The site on this target, ribosomal RNA small subunit methyltransferase E from Eubacteriales, poses a problem of mixed chemistry. Nonpolar side chains on its strands and loops lie among acidic residues and exposed backbone, so a binder must cover greasy surface without stranding polar groups.

The target sequence: MHRFLVSPESIKDNTVYITGEDFKHVVQVLRFKAGDRILVFDGTGLEYETELVSVEKGKVTGKIVKAYAPDTEAKKTVILFQGMPKTDKMELIIQKTVELGVSRIVPVYTRYSVVREKDGKIESKLDRWNRISREACKQSRRVLVPRVERPVDYHQALRMWKEIESNESAACSLAVFCYENEDKNCFKELLKCYNIDYIRAVGIFIGPEGGFSEEEVQLAKDYDIIPVGLGKRILRTETAAIAVLSIIMHEMGEMRV

The starting design, a 63-residue minibinder: MSEAERIERILQEMRRLARENPDVMERLPGLRIAVNFALEDGTEPEGQLRRALAVLRREIAQA

Co-folded model of the target and the binder:
Amino acid sequence: MHRFLVSPESIKDNTVYITGEDFKHVVQVLRFKAGDRILVFDGTGLEYETELVSVEKGKVTGKIVKAYAPDTEAKKTVILFQGMPKTDKMELIIQKTVELGVSRIVPVYTRYSVVREKDGKIESKLDRWNRISREACKQSRRVLVPRVERPVDYHQALRMWKEIESNESAACSLAVFCYENEDKNCFKELLKCYNIDYIRAVGIFIGPEGGFSEEEVQLAKDYDIIPVGLGKRILRTETAAIAVLSIIMHEMGEMRV
Amino acid sequence: MSEAERIERILQEMRRLARENPDVMERLPGLRIAVNFALEDGTEPEGQLRRALAVLRREIAQA
Repeated sequence: MHRFLVSPESIKDNTVYITGEDFKHVVQVLRFKAGDRILVFDGTGLEYETELVSVEKGKVTGKIVKAYAPDTEAKKTVILFQGMPKTDKMELIIQKTVELGVSRIVPVYTRYSVVREKDGKIESKLDRWNRISREACKQSRRVLVPRVERPVDYHQALRMWKEIESNESAACSLAVFCYENEDKNCFKELLKCYNIDYIRAVGIFIGPEGGFSEEEVQLAKDYDIIPVGLGKRILRTETAAIAVLSIIMHEMGEMRV
Repeated sequence: MSEAERIERILQEMRRLARENPDVMERLPGLRIAVNFALEDGTEPEGQLRRALAVLRREIAQA
């Protein structure tokens, strides 16, 4: 059953109104008619089985016949702090980490990331990135849409994590800070130090193509974050983000069938 | 406590929260519909009801 994301304004009195690009998709690509069934979600965690009532020029009207709260969302909060890559990898990272169940994506300006852009250009990127997040939710049966947030500088990213940690307590928070030159502390050993059942928030820190600088690693340590390595091979930034998130989701029990 | 008793407590809480938060119900028509289906139908599994209640609580907290 095809899934469509709508805003609250598109729902009134058990009726859903579908217009714009989704209307074209329903009518021209899928060739749906009155009596056909679709799924609609509004980003709150709910999903609606909707029977199409009319298909007119510019507008599709449907009646909600059932509502669900699907069990597809991770039970713990996972935040990706992603050093902004210089290449066009951010879209792949967003798409794949949304599929894997990430809660929030925080782009970070770091020493070796892309330079900060003018506000108008960043707004256009934010619109596109959040569209990619929404599309990945449609395809992966997610019902909460991760926000790709406005990029922050590195120091601000660390403060954001500390606020989250303060709200959950340090004992219920896990930071995974990936540093390619870390040769003593490994990700596997870090995970053995925690009882994942007690963790409520996970922060994953991934550098851009050039990794984190030594100064950035020292600042993370000043915030009581222990850097870890991901093995003997150097991983590309998008590979590291996907791999770490996959391992975290596995540890959290989110890959059970 | 039996599954039926747990379900009844969830439904009572949903009813209470919906009555106490008409602004949220008006702003989120989909949520209001889901709550009404749960209260009228009574046949939904406990897990579904718990997740729906969690959505209701989260949206109230953000209001």

Every structure and outcome here is computed, and none comes from a laboratory measurement. The starting design meets the target mainly through its third and fourth helices. Each trial modifies the parent, meaning the best design so far, and is compared with it.

Problem: I'm worried R27Y might wreck binding. Should I be?

Solution: Yes, binding is predicted to worsen sharply. R27, in the binder's second helix, only grazes the target's P8, yet with tyrosine the binder has no reliable placement. So faint a contact does not explain the loss, and the parent stays.

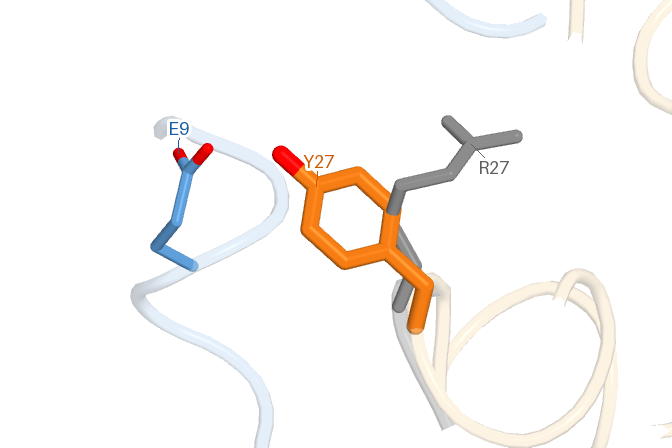
R27Y near the target's E9, with the old side chain gray, the new one orange and target residues blue. These views use one predicted model apiece and draw its polar contacts as dashes; some don't hold up in repeat predictions, and the text doesn't count them.

Problem: Would E59W tighten or loosen the grip on the target?

Solution: Tighten it, by prediction. E59 in the fourth helix hardly reaches the target's T44, whereas tryptophan rests against that residue and hydrogen-bonds to its backbone. The binder's R58 gives up its own bond to that backbone, and its R51 leaves the target's P70. A ring offering both broad surface and a hydrogen-bond donor apparently outweighs these losses. E59W is carried forward.

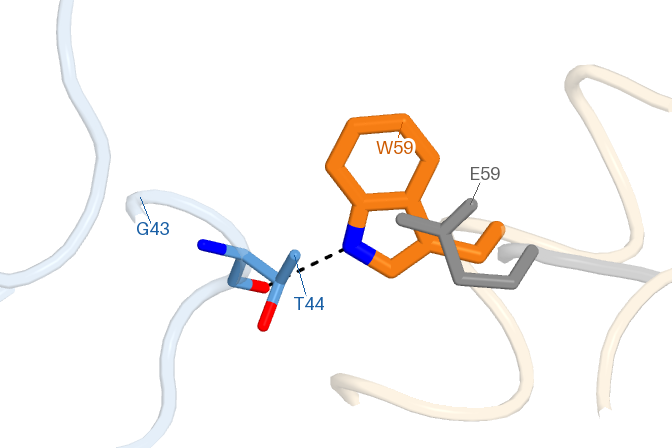
E59W beside the target's G43 and T44.

Problem: How does L28Y/Q48M look for binding?

Solution: Poor; predicted binding deteriorates. Loop position 28 trades a faint contact with the target's T44 for one with P8. In the fourth helix, methionine cannot make Q48's hydrogen bond to the target's A69 backbone. Elsewhere the binder gains a salt bridge to the target's E9 and contact with A67, but loses contacts at I11, L46 and Y48. Neither replacement can be blamed alone, and both are dropped.

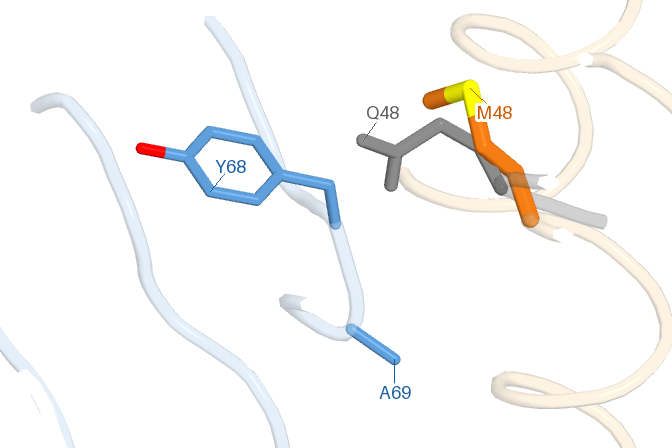
Q48M beside the target's Y68 and A69.

Problem: Should I worry that F37M might wreck binding?

Solution: No, it seems to leave predicted binding alone. Either side chain reaches from the third helix to the target's I64, V65 and K66, suggesting that this strand needs nonpolar cover but not necessarily a ring. The parent keeps F37.

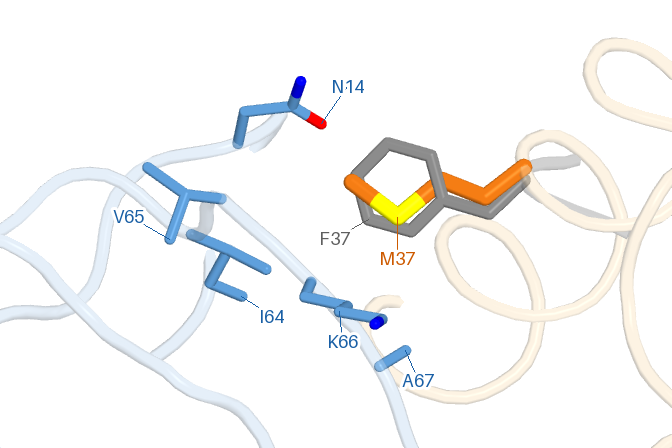
F37M facing the target's I64, V65 and K66.

Problem: Would I33V/A52Q tighten or loosen the grip?

Solution: The prediction is a tighter grip. In the third helix, the smaller valine keeps the target's I64 and lets go of N14. In the fourth, Q52 only skims the target's L46 and A67 through A69. The binder's L28 gains contact with the target's T44, while contacts from binder positions 34, 37 and 51 thin out. These shifts give no clear reason for the gain, which belongs to the pair. Both replacements are kept.

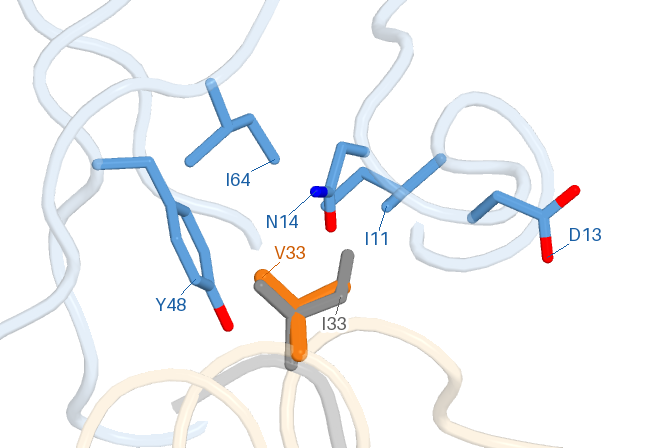
I33V near the target's I11, N14 and I64.

Problem: How does P29E look for binding?

Solution: Very poor; predicted binding falls steeply. P29, at the start of the third helix, nestles against the target's P8 and I11. With glutamate, the modelled complex becomes uncertain. Losing a rigid, nonpolar ring at this spot is a plausible cause, and proline stays.

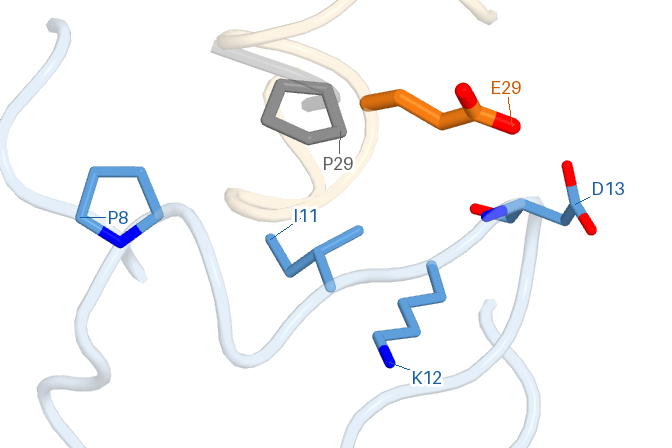
P29E laid onto the parent's pose, near the target's P8 and I11.

Problem: I'm worried A34M might wreck binding. Should I be?

Solution: No, it is predicted to enhance it. A34 in the third helix falls just short of the target's L46 and A67, while methionine settles against L46. Its long, flexible, nonpolar chain probably fills the gap, and the gain comes despite losing the hydrogen bond from the binder's G30 backbone to the target's Y48. A34M joins the parent.

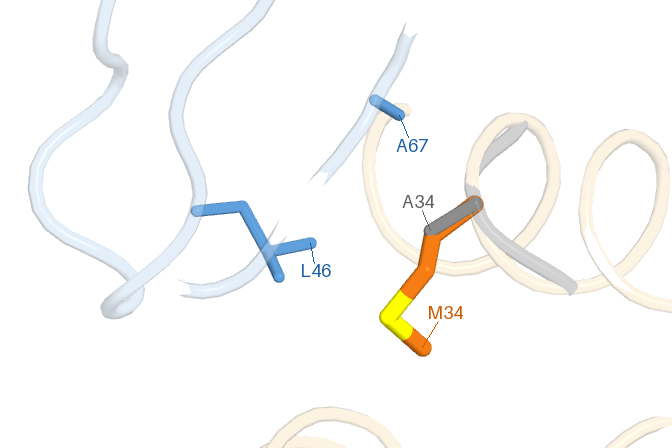
A34M beside the target's L46 and A67.

Problem: Would R51M tighten or loosen the grip?

Solution: Loosen it greatly, the prediction says. R51 in the fourth helix hydrogen-bonds to the target's A69 backbone and lies against its acidic D71. Methionine still meets D71 but has neither a donor nor a positive charge, which likely explains the loss. The binder's G30 regains its bond and M34 reaches the target's A67, without rescuing the design. Arginine stays.

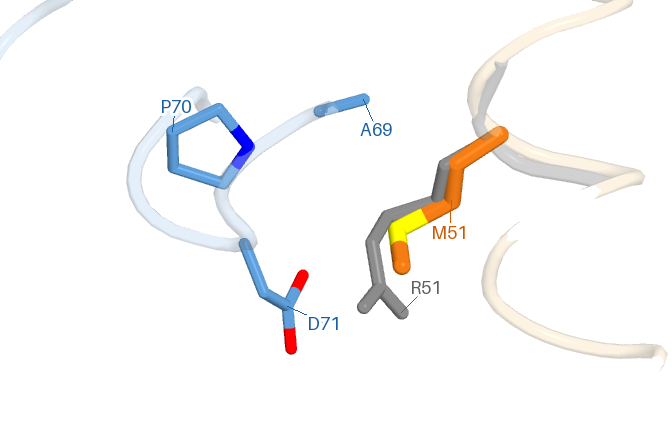
R51M beside the target's A69, P70 and D71.

Problem: How does G30Y look for binding?

Solution: Very poor; binding is expected to deteriorate severely. G30 in the third helix sits close to the target's I11, D42, L46 and Y48, and the tyrosine variant finds no convincing docking. There is probably no room for a large ring, so glycine remains.

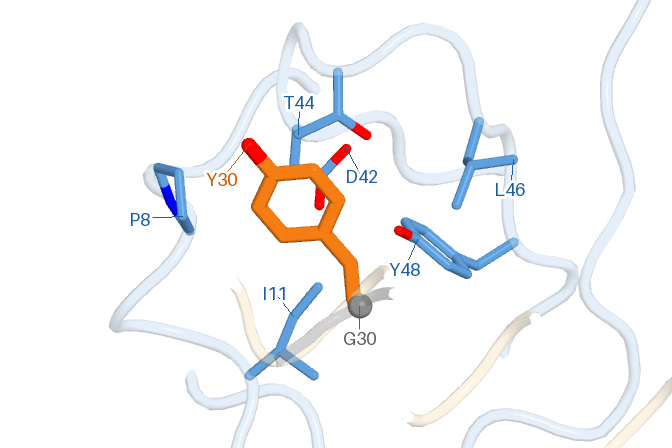
G30Y laid onto the parent's pose, among the target's I11, D42, L46 and Y48.

Problem: Is there reason to fear that L28I/F37P might wreck binding?

Solution: Yes, predicted binding is much worse. In the parent, L28 touches the target's P8 and T44, and F37 covers I64 and V65; the variant cannot be placed with any assurance. Proline may disrupt the third helix, but the branched isoleucine in the loop could also contribute. Neither is kept.

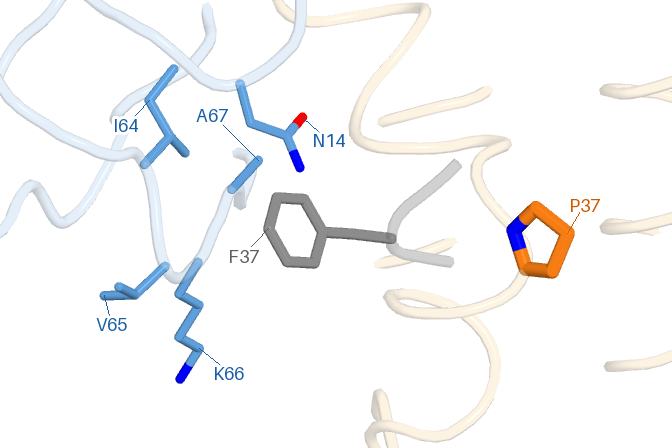
F37P laid onto the parent's pose, near the target's I64, V65 and K66.

Problem: Would R51Q tighten or loosen the grip?

Solution: Loosen it, in the prediction. Glutamine only brushes the target's A69, P70 and D71, and the backbone hydrogen bond disappears, although the binder's M34 picks up the target's A67. Glutamine can donate hydrogen bonds, but is presumably too short here and lacks arginine's charge. The parent is unchanged.

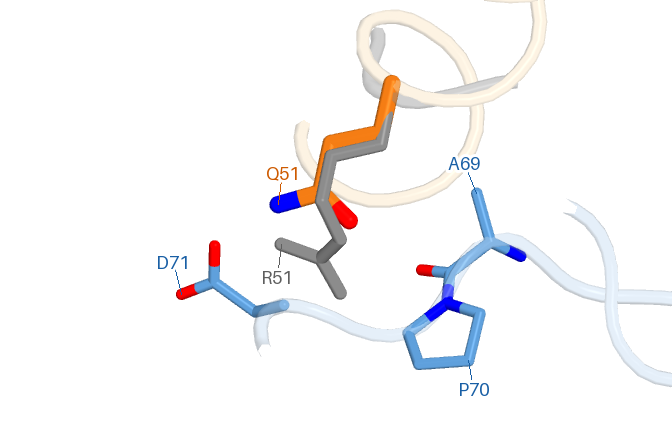
R51Q near the target's A69, P70 and D71.

Problem: How does V33T look for binding?

Solution: Poor; modelled binding weakens. Threonine keeps valine's contact with the target's I64 and adds a hydrogen bond to the D13 backbone. The two side chains are similar in shape, so putting a hydroxyl beside nonpolar surface may cost more than the bond repays. Valine stays.

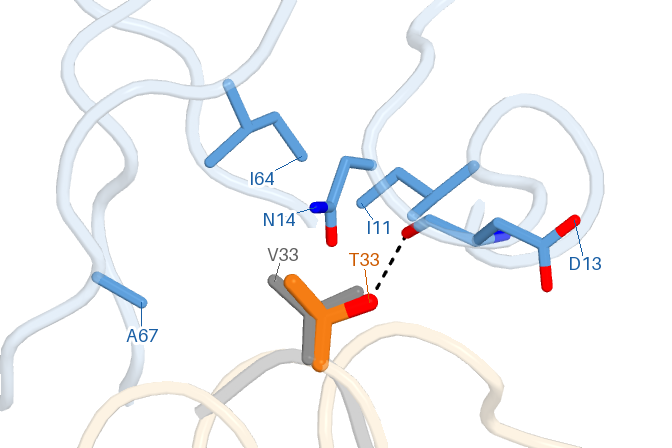
V33T between the target's D13 and I64.

Problem: I'm worried P29A/R58F might wreck binding. Should I be?

Solution: Yes, a large drop in binding is predicted. The parent's P29 meets the target's P8 and I11, and its R58, in the fourth helix, leans on L144. The variant has no dependable bound arrangement. Losing proline could suffice, given P29E, but the effect of R58F cannot be separated out. Both are discarded.

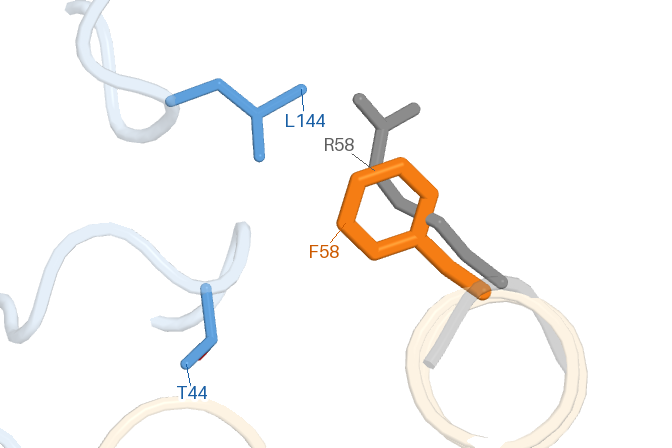
R58F laid onto the parent's pose, near the target's T44 and L144.

Problem: Would R51I tighten or loosen the grip?

Solution: It is predicted to loosen it greatly. Isoleucine touches the target's A69 and D71 but cannot bond to the A69 backbone, and the return of the binder's G30 bond does not compensate. As with methionine, nonpolar contact seems no substitute for a long, charged donor. R51 is retained.

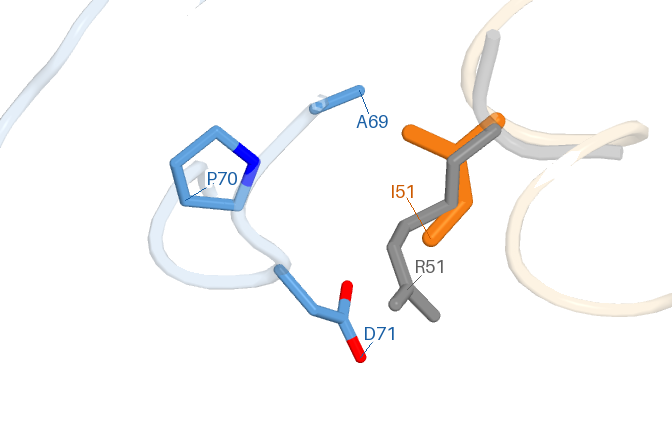
R51I beside the target's A69, P70 and D71.

Problem: How does M34A/Q52H look for binding?

Solution: Very poor; computed binding declines sharply. Alanine pulls back from the target's L46, while histidine moves in against L46 and A69. The binder's G30 bond returns and its R51 lies closer against the target's A69. Undoing the helpful A34M probably matters, though histidine may share the blame. The parent stands.

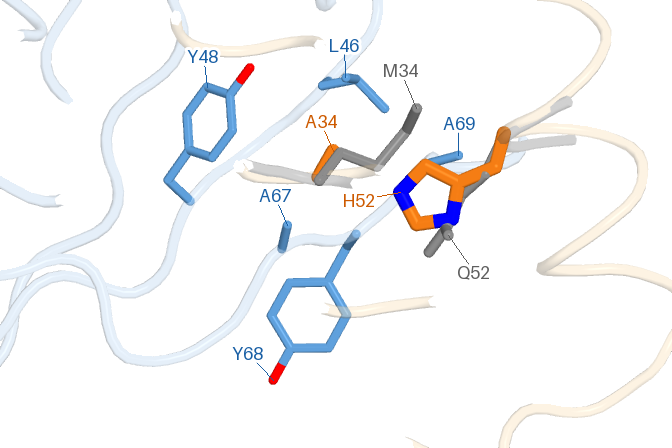
M34A/Q52H near the target's L46, A67 and A69.

Problem: Should I worry that P29T might wreck binding?

Solution: Yes, binding is expected to suffer badly. Once threonine displaces the ring lying against the target's P8 and I11, no trustworthy complex emerges. Threonine is compact and uncharged, so this result and P29E together suggest a need for proline's own shape or rigidity. P29 stays.

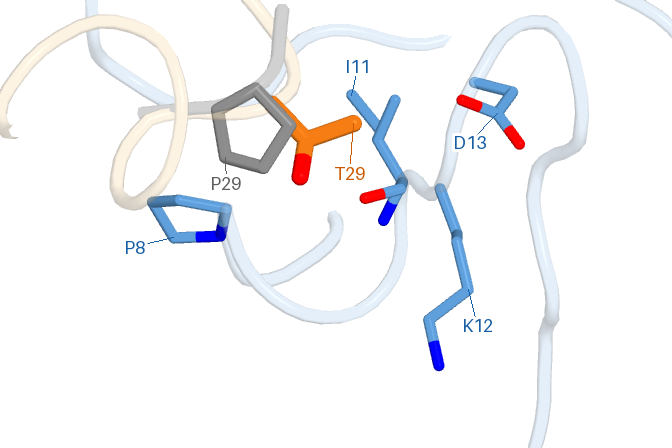
P29T laid onto the parent's pose, near the target's P8 and I11.

Problem: Would M34V tighten or loosen the grip?

Solution: Loosen it considerably, by prediction. Valine keeps the target's L46 and adds A67, while the binder's G30 and V33 both engage the target's Y48. These contacts do not explain the loss. Perhaps valine, like alanine, lacks methionine's reach, and it also suits a helix less well. M34 is kept.

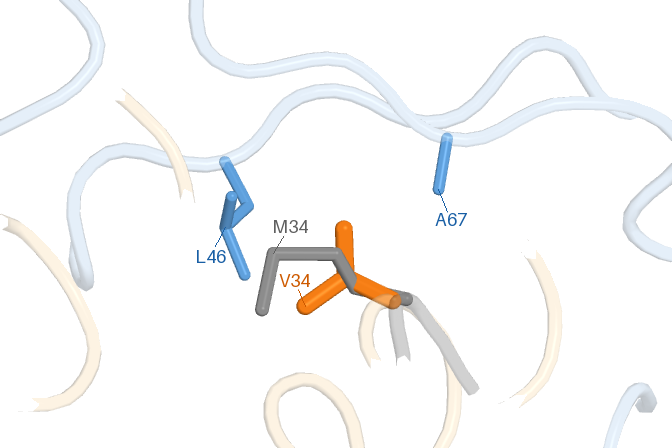
M34V beside the target's L46 and A67.

The best design overall carries I33V/A34M/A52Q/E59W. It is predicted to bind far better than the start, with a confidently modelled interface.

Its sequence: MSEAERIERILQEMRRLARENPDVMERLPGLRVMVNFALEDGTEPEGQLRRQLAVLRRWIAQA

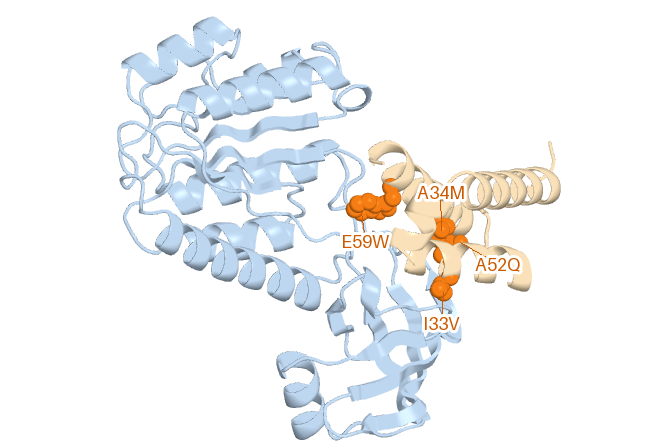
The final complex, with the target pale blue, the binder pale orange and side chains that differ from the start as orange spheres.

For this target, the predictions favor a nonpolar third-helix face. That means proline at binder position 29 against the target's P8 and I11, glycine at 30, valine at 33 against I64, long methionine at 34 against L46, and phenylalanine or methionine at 37 over I64 and V65.

On the fourth helix, they favor side chains that bond to exposed target backbone: arginine at 51 for A69, and tryptophan at 59 for T44. The binder's Q48 also bonds to A69, and its L28, V55 and R58 add packing, though none is tested alone; Q52 is supported only together with V33.

The predictions argue against tyrosine at binder position 27 or 30, giving up proline at 29, a hydroxyl at 33, short side chains at 34 and uncharged ones at 51. Extra contacts alone, including the bond from the binder's G30 to the target's Y48, are no assurance of better predicted binding.